Design review: an antibody Fv against a DUF982 protein

Target, a DUF982 domain-containing protein from Phyllobacteriaceae: MTATNVQFPEPVVLRTGDRVLEIRDAMQAAQTLAEAWPATRGKWYHAANRACRSAVRGETSPQLARNMFVQAVDESRLGA

Starting Fv: VH: EVQLVESGGGLVQPGGSLRLSCAASGFTLSNYYIHWVRQAPGKGLEWVGWIRTSDGDTDYADSVKGRFTISADTSKNTAYLQMNSLRAEDTAVYYCARQGYGLPYWGQGTLVTVSS VL: DIQMTQSPSSLSASVGDRVTITCRASQDIDGELAWYQQKPGKAPKLLIYSADSLKSGVPSRFSGSGSGTDFTLTISSLQPEDFATYYCQQSYDMRLTFGQGTKVEIK

A model of the two together, with the target as the first chain:
Amino acid sequence: MTATNVQFPEPVVLRTGDRVLEIRDAMQAAQTLAEAWPATRGKWYHAANRACRSAVRGETSPQLARNMFVQAVDESRLGA
Amino acid sequence: EVQLVESGGGLVQPGGSLRLSCAASGFTLSNYYIHWVRQAPGKGLEWVGWIRTSDGDTDYADSVKGRFTISADTSKNTAYLQMNSLRAEDTAVYYCARQGYGLPYWGQGTLVTVSS
Amino acid sequence: DIQMTQSPSSLSASVGDRVTITCRASQDIDGELAWYQQKPGKAPKLLIYSADSLKSGVPSRFSGSGSGTDFTLTISSLQPEDFATYYCQQSYDMRLTFGQGTKVEIK
Repeated sequence: MTATNVQFPEPVVLRTGDRVLEIRDAMQAAQTLAEAWPATRGKWYHAANRACRSAVRGETSPQLARNMFVQAVDESRLGA
Repeated sequence: EVQLVESGGGLVQPGGSLRLSCAASGFTLSNYYIHWVRQAPGKGLEWVGWIRTSDGDTDYADSVKGRFTISADTSKNTAYLQMNSLRAEDTAVYYCARQGYGLPYWGQGTLVTVSS
Repeated sequence: DIQMTQSPSSLSASVGDRVTITCRASQDIDGELAWYQQKPGKAPKLLIYSADSLKSGVPSRFSGSGSGTDFTLTISSLQPEDFATYYCQQSYDMRLTFGQGTKVEIK
């Protein structure tokens, strides 16, 4: 078992109702997708889930994971 | 340490009502999904429903929709399962679980028996 | 809802045996599949998440594989403490569904 926190080049800011979350790395992004994401999930949710998990494993770049995560944020209308 | 403790189970007649509690400790019950999962004696696991504690949104299995209501009181760090119009087939151990990668945190369960 | 079909329903095995349990989803669930172990009188315990990721503290003799619709849990060398019931569970859809379980018994 191995996991590595991989910092995003810049944070991604989410808005859920009255709350604002600041996501700074692929591990935090993966946890947010797993624990707190809206129940209606589309293709970008699933793509982001794969990309963030891959980044945590050191298999892909944190920049790619961030790009996929931003797409999922847009898909679910969570952008700040 | 994350812990969940169910309570409120017991014997109830068909058509009756019962409210279960899921007391959380080791984390603040906010911005998570809490699931209720039940298991009839000798049977498998059946998802009952969830609540998203950040905004109170819920969803339910078709077998319980309209009869069961999930709620949460974040000031008491507790989620609830209100069960109405209970039937014999609702007899089960009821677990609450906090969502993560899968369901990594479960309570020990509370037994509900629906019998005449 | 996504239906999960687990096979076999039960099996008998000896300590040291390699045990394989399969789970099939009624639709493509990507890799969003978890495996649980449950012993009598206890809550289920998460073993594997995301099809192949071992939860911290779970012995390395447990492994998961698969994607899409077909998934496998493998115990490479069965130990006395592994006699239990195993469940798969999809989390692709938030309306969670479980396989019916596989009981692993002493031969």

Binder residues are marked VH or VL, and unmarked residues are the target's. Numbering is sequential along each chain, not by an antibody scheme. All structures and binding effects here are computed, not measured.

The site spans two helices and the loop between them. VH meets the helix running through A30, A34 and E35, and the loop from W37 to R41. VL mainly faces the other helix, which displays H46 and the basic R50, R53 and R57. Each variant is built on and compared with the incumbent, the best design so far.

Variant 1 combines VH N31I, VH Y33L, VH G100R and VL S91N. VH Y33 lies against A36 and W37 and hydrogen-bonds to the W37 and A39 backbone, while the other three positions only graze the target. Binding is predicted to be greatly impaired, and no reliable pose emerges. Leucine cannot make the tyrosine's hydrogen bonds, though any of the substitutions could contribute.

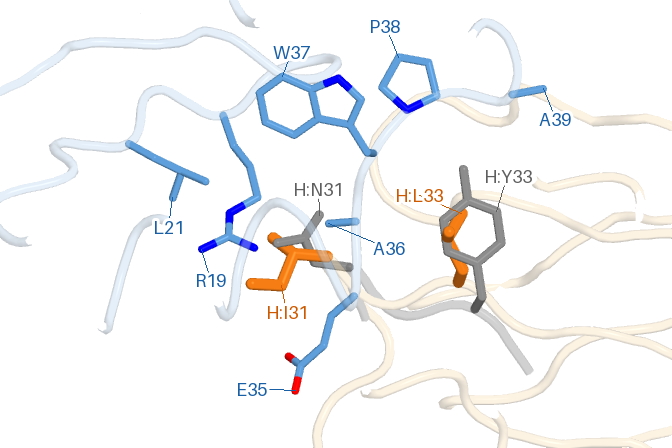
VH Y33L and VH N31I near R19 and E35 to A39, with old side chains gray, new ones orange and target residues blue. These views use one predicted model apiece and draw its polar contacts as dashes; a bond that most other predictions lack is treated as absent in the text.

Variant 2 makes VH S30R, VH Y32F, VL L54R and VL Y92L. VH Y32 rests on E35 and VL Y92 on H46; the other two have no stable contact. This is expected to be a much weaker binder. Its placement is uncertain, so contacts cannot identify the cause.

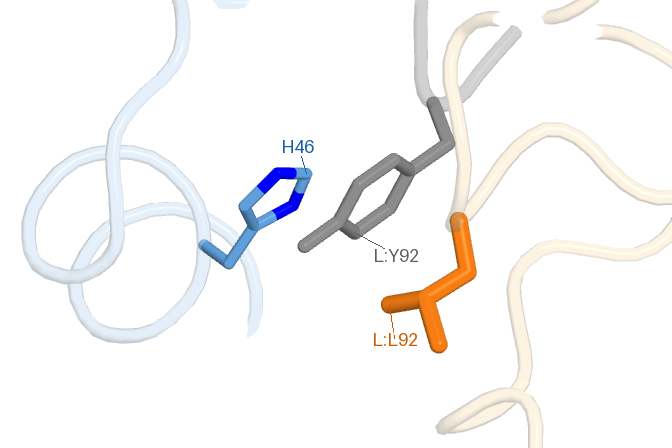
VL Y92L beside H46.

Variant 3 changes only the tyrosine that holds the W37 to A39 loop, with VH Y33E. The substitution is predicted to impair binding severely, leaving no dependable pose. Glutamate probably fails because it lacks both a ring for packing and a hydroxyl to donate to backbone carbonyls.

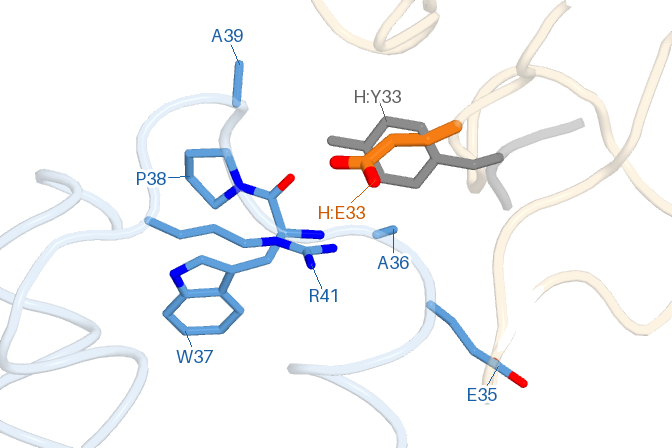
VH Y33E with E35 to A39 and R41.

Variant 4 carries VH S30E, VH G100Y, VL D52N and VL S53G. VH S30 has no steady partner, and VH G100 skims A34 and E35. VL D52 forms salt bridges, and VL S53 hydrogen bonds, with R53 and R57. Predicted binding is far weaker, again without a settled pose. Removing the acid and hydroxyl that face these arginines is one plausible cause.

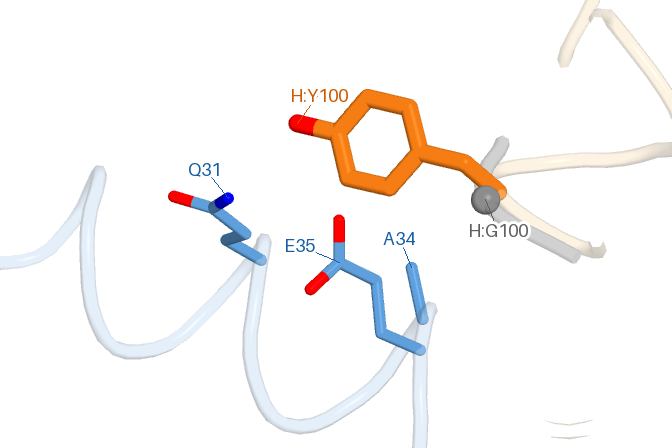
VH G100Y near Q31, A34 and E35.

Variant 5 pairs VH Q99K with VL G31D. VH Q99 hydrogen-bonds to the A34 backbone, and VL G31 makes no lasting contact. The pair is predicted to improve binding and becomes the incumbent. VH K99 keeps the backbone bond despite the like charge of nearby R41, and VL D31 forms salt bridges with R53 and R57. VH N31 gains a hydrogen bond to R19 and VL E32 one to N49, while VL S53 lets go of R57. Charge pairing may explain the gain, but neither substitution is tested alone.

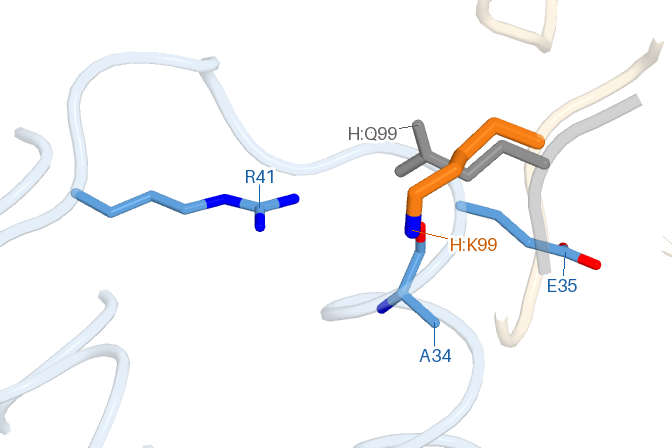
VH Q99K with A34, E35 and R41.

Variant 6 introduces VH Y33R, VH Y101I, VL D31S and VL E32R. VH Y33 holds the loop, and VH Y101 covers A30 and A34 and bonds to the Q31 backbone. VL D31 pairs with R53 and R57, and VL E32 bonds to H46 and N49. A far weaker binder is expected, with no trustworthy pose. Losing both rings could be costly, as could turning an acidic patch positive opposite a basic helix.

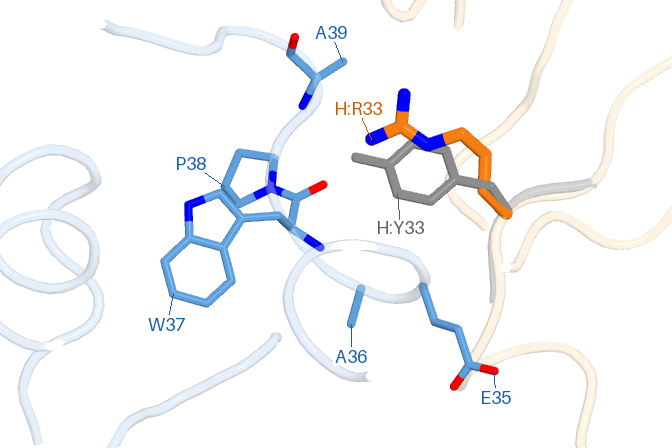
VH Y33R near E35 to A39, with the variant laid onto the earlier design's pose.

Variant 7 consists of VH N31Y, VH Y32T, VL E32S and VL S50T. The old residues contact, respectively, R19, E35, H46 with N49, and R53. Together these are predicted to impair binding sharply. VH Y31 stays on R19 and bonds to D18, and VL T50 keeps R53. However, VH T32 hardly reaches E35, VL S32 loses its partners and VL D31 releases R57. The shorter side chains probably leave too much of the site unengaged.

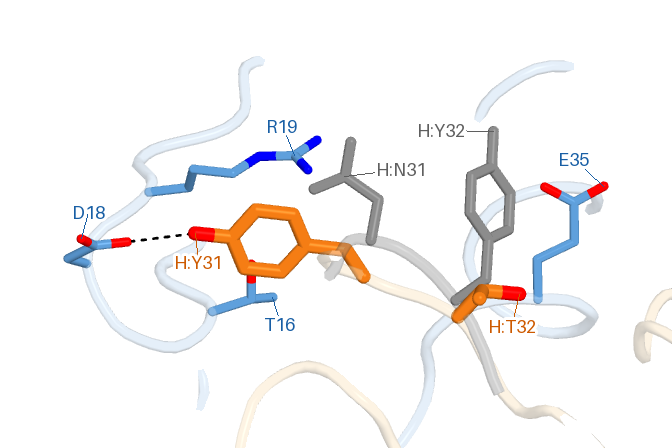
VH N31Y and VH Y32T with T16, D18, R19 and E35.

Variant 8 joins VH R52W, VH K99L, VH Y101F and VL S53T. VH R52 brushes P38 and A39, VH K99 and VH Y101 grip the helix around A34, and VL S53 bonds to R53. Expected binding falls a long way. The Fv adopts a different pose, with VH W52 on K43 and E75 and VH F101 on P38 and A39. Leucine's inability to hydrogen-bond to A34 may contribute, but the shift obscures individual effects.

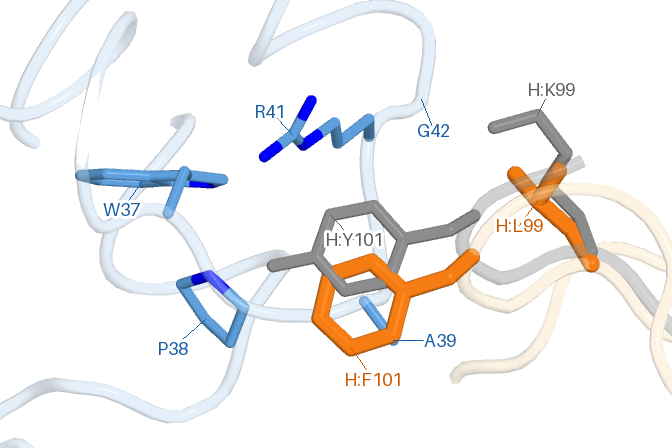
VH Y101F and VH K99L near W37 to A39, R41 and G42, with the old binder laid onto the new pose.

Variant 9 is VH Y101F alone, removing the hydroxyl from the ring that covers A30 and A34 and bonds to the Q31 backbone. It is expected to be a stronger binder and takes over as incumbent. VH F101 nestles against M27, A30, Q31 and A34, a largely nonpolar patch that apparently suits a plain ring. VH R52 settles on P38, and the backbones of VL S50 and VL Y92 bond to R57 and R41, respectively. The salt bridge from VH R98 to E35 is lost, as is VL S50's packing on R53.

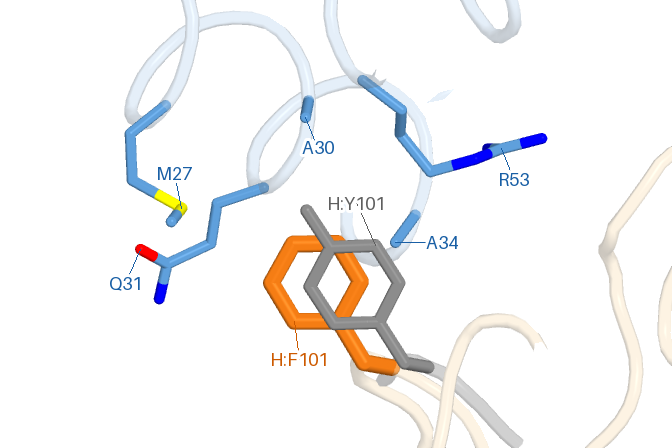
VH Y101F with M27, A30, Q31, A34 and R53.

Variant 10 makes VH N31R, replacing an asparagine that lies against R19 and hydrogen-bonds to it. Predicted binding is essentially unchanged, so the incumbent stays. The arginine keeps the packing but exchanges the bond for a like-charge neighbor, which solvent may screen at this edge of the site.

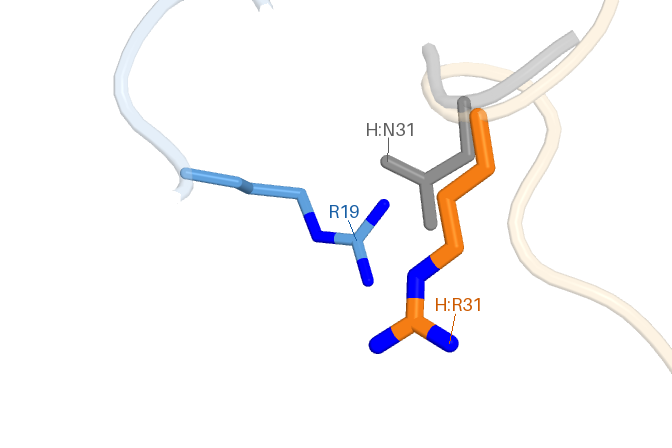
VH N31R beside R19.

Variant 11 combines VH K99N, VH F101Y, VL D31G and VL S53T. VH K99 bonds to the A34 backbone, VH F101 covers the M27 patch, VL D31 pairs with R53 and R57, and VL S53 is now unengaged. The set is predicted to impair binding greatly. VH N99 bonds to the A34 and E35 backbone, and VL T53 to R53 and R57, but VH Y101 covers less of the helix and VL G31 has no steady contact. Those losses likely outweigh the new bonds.

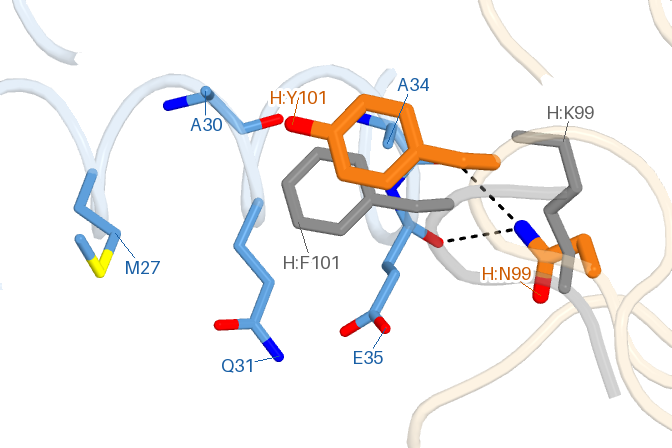
VH F101Y and VH K99N with M27, A30, Q31, A34 and E35.

Variant 12 is VH Y33F, at the tyrosine that leans on W37 and bonds to the W37 and A39 backbone. A weaker binder is expected. Phenylalanine packs along W37, P38 and A39 but makes no hydrogen bonds, and VL Y92 loses its bond to R41. The hydroxyl therefore seems valuable here, unlike at VH 101.

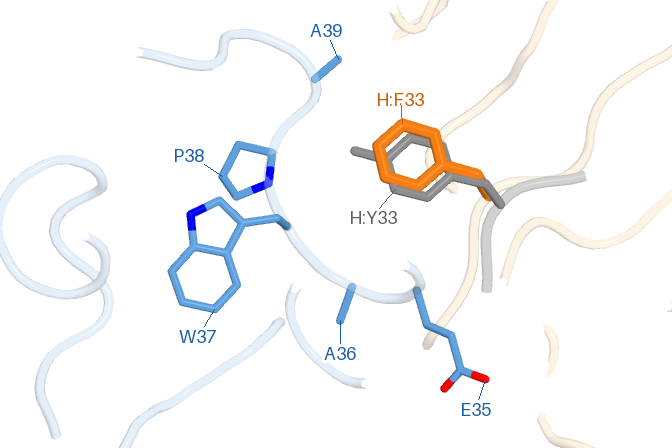
VH Y33F with E35 to A39.

Variant 13 brings together VH N31R, VH D55Q, VL D31Y and VL S53T. VH N31 contacts R19, VL D31 pairs with R53 and R57, and the other two have no stable partner. The combination is predicted to improve binding and is the new incumbent. VL Y31 lies against R50 and R53 and bonds to the R50 backbone, while VL D52 picks up a salt bridge to R53. VH R31 stays on R19, and VH Q55 and VL T53 only graze G17 and R57, respectively. A ring against arginines is a plausible source of the gain, though it is not isolated.

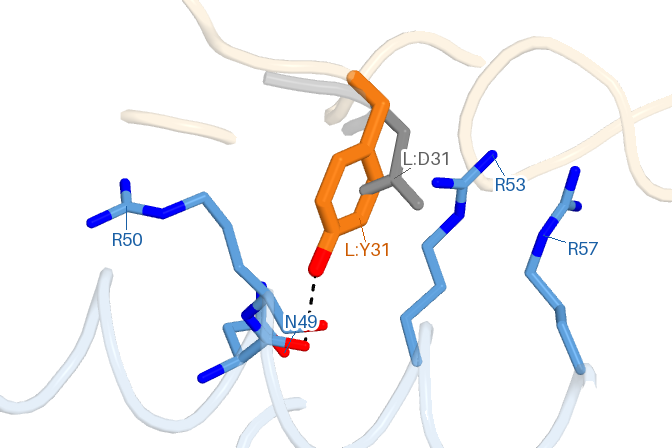
VL D31Y with N49, R50, R53 and R57.

Variant 14 makes VH R31P, VH F101Y, VL D52E and VL Y92L. The old residues engage, respectively, R19, the M27 patch, R53 with R57, and H46 with R41. This is expected to be a much weaker binder. VL E52 keeps the salt bridges and VH P31 moves to A36, while VL L92 retains H46 but loses the bond to R41. VH Y101 again covers only A30 and A34, which probably accounts for part of the decline.

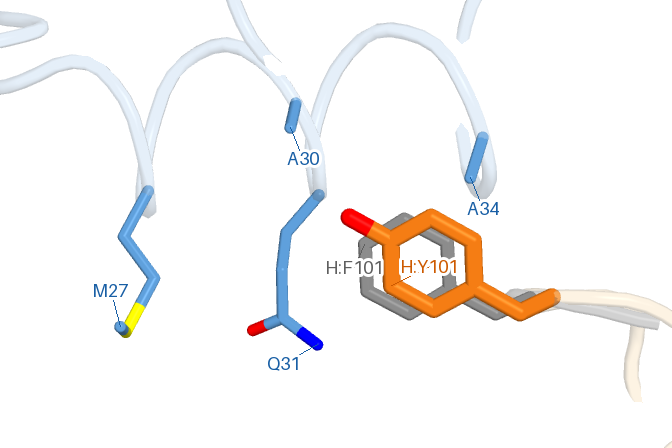
VH F101Y with M27, A30, Q31 and A34.

Variant 15 pairs VH G100R with VL Y92F. VH G100 skims A34 and E35, and VL Y92 rests on H46 and bonds through its backbone to R41. The pair is predicted to impair binding and is not kept. VH R100 packs on Q31 and E35 and, like VH R98, forms a salt bridge with E35. VL F92 keeps H46 but loses R41. The contacts do not establish which substitution is responsible.

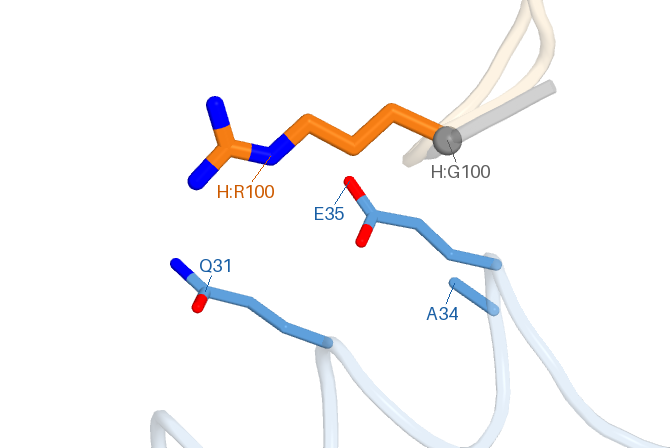
VH G100R with Q31, A34 and E35.

The best design is variant 13, expected to be a much stronger binder than the start, with a confidently modelled interface. It carries VH N31R, VH D55Q, VH Q99K, VH Y101F, VL G31Y and VL S53T.

Final Fv: VH: EVQLVESGGGLVQPGGSLRLSCAASGFTLSRYYIHWVRQAPGKGLEWVGWIRTSQGDTDYADSVKGRFTISADTSKNTAYLQMNSLRAEDTAVYYCARKGFGLPYWGQGTLVTVSS VL: DIQMTQSPSSLSASVGDRVTITCRASQDIDYELAWYQQKPGKAPKLLIYSADTLKSGVPSRFSGSGSGTDFTLTISSLQPEDFATYYCQQSYDMRLTFGQGTKVEIK

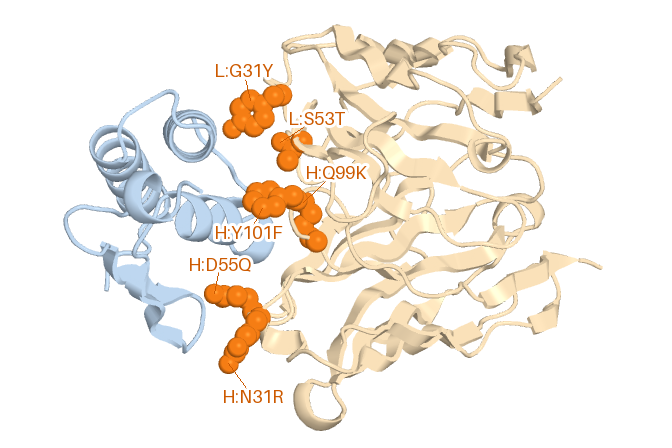
The final complex, with the target pale blue, the binder pale orange and side chains that differ from the start as orange spheres.

The predictions favor two distinct rings on VH: tyrosine at VH 33, bonding to the W37 and A39 backbone, and phenylalanine at VH 101, covering M27, A30, Q31 and A34. Single substitutions support both. VH 31 accepts asparagine or arginine.

Less directly, they favor a hydrogen-bond donor at VH 99 for the A34 backbone, tyrosines at VH 32 and VL 92 against E35 and H46, and acids at VL 30, VL 32 and VL 52 along the basic helix. At VL 31, aspartate and tyrosine both appear in improved designs, with tyrosine in the best.

They argue against replacing VH Y33 or stripping acids wholesale from VL, and both bulky replacements for VH G100 occur only in variants predicted to be weaker. Salt bridges to E35 are a poor guide, since the one from VH R98 returns in several such variants.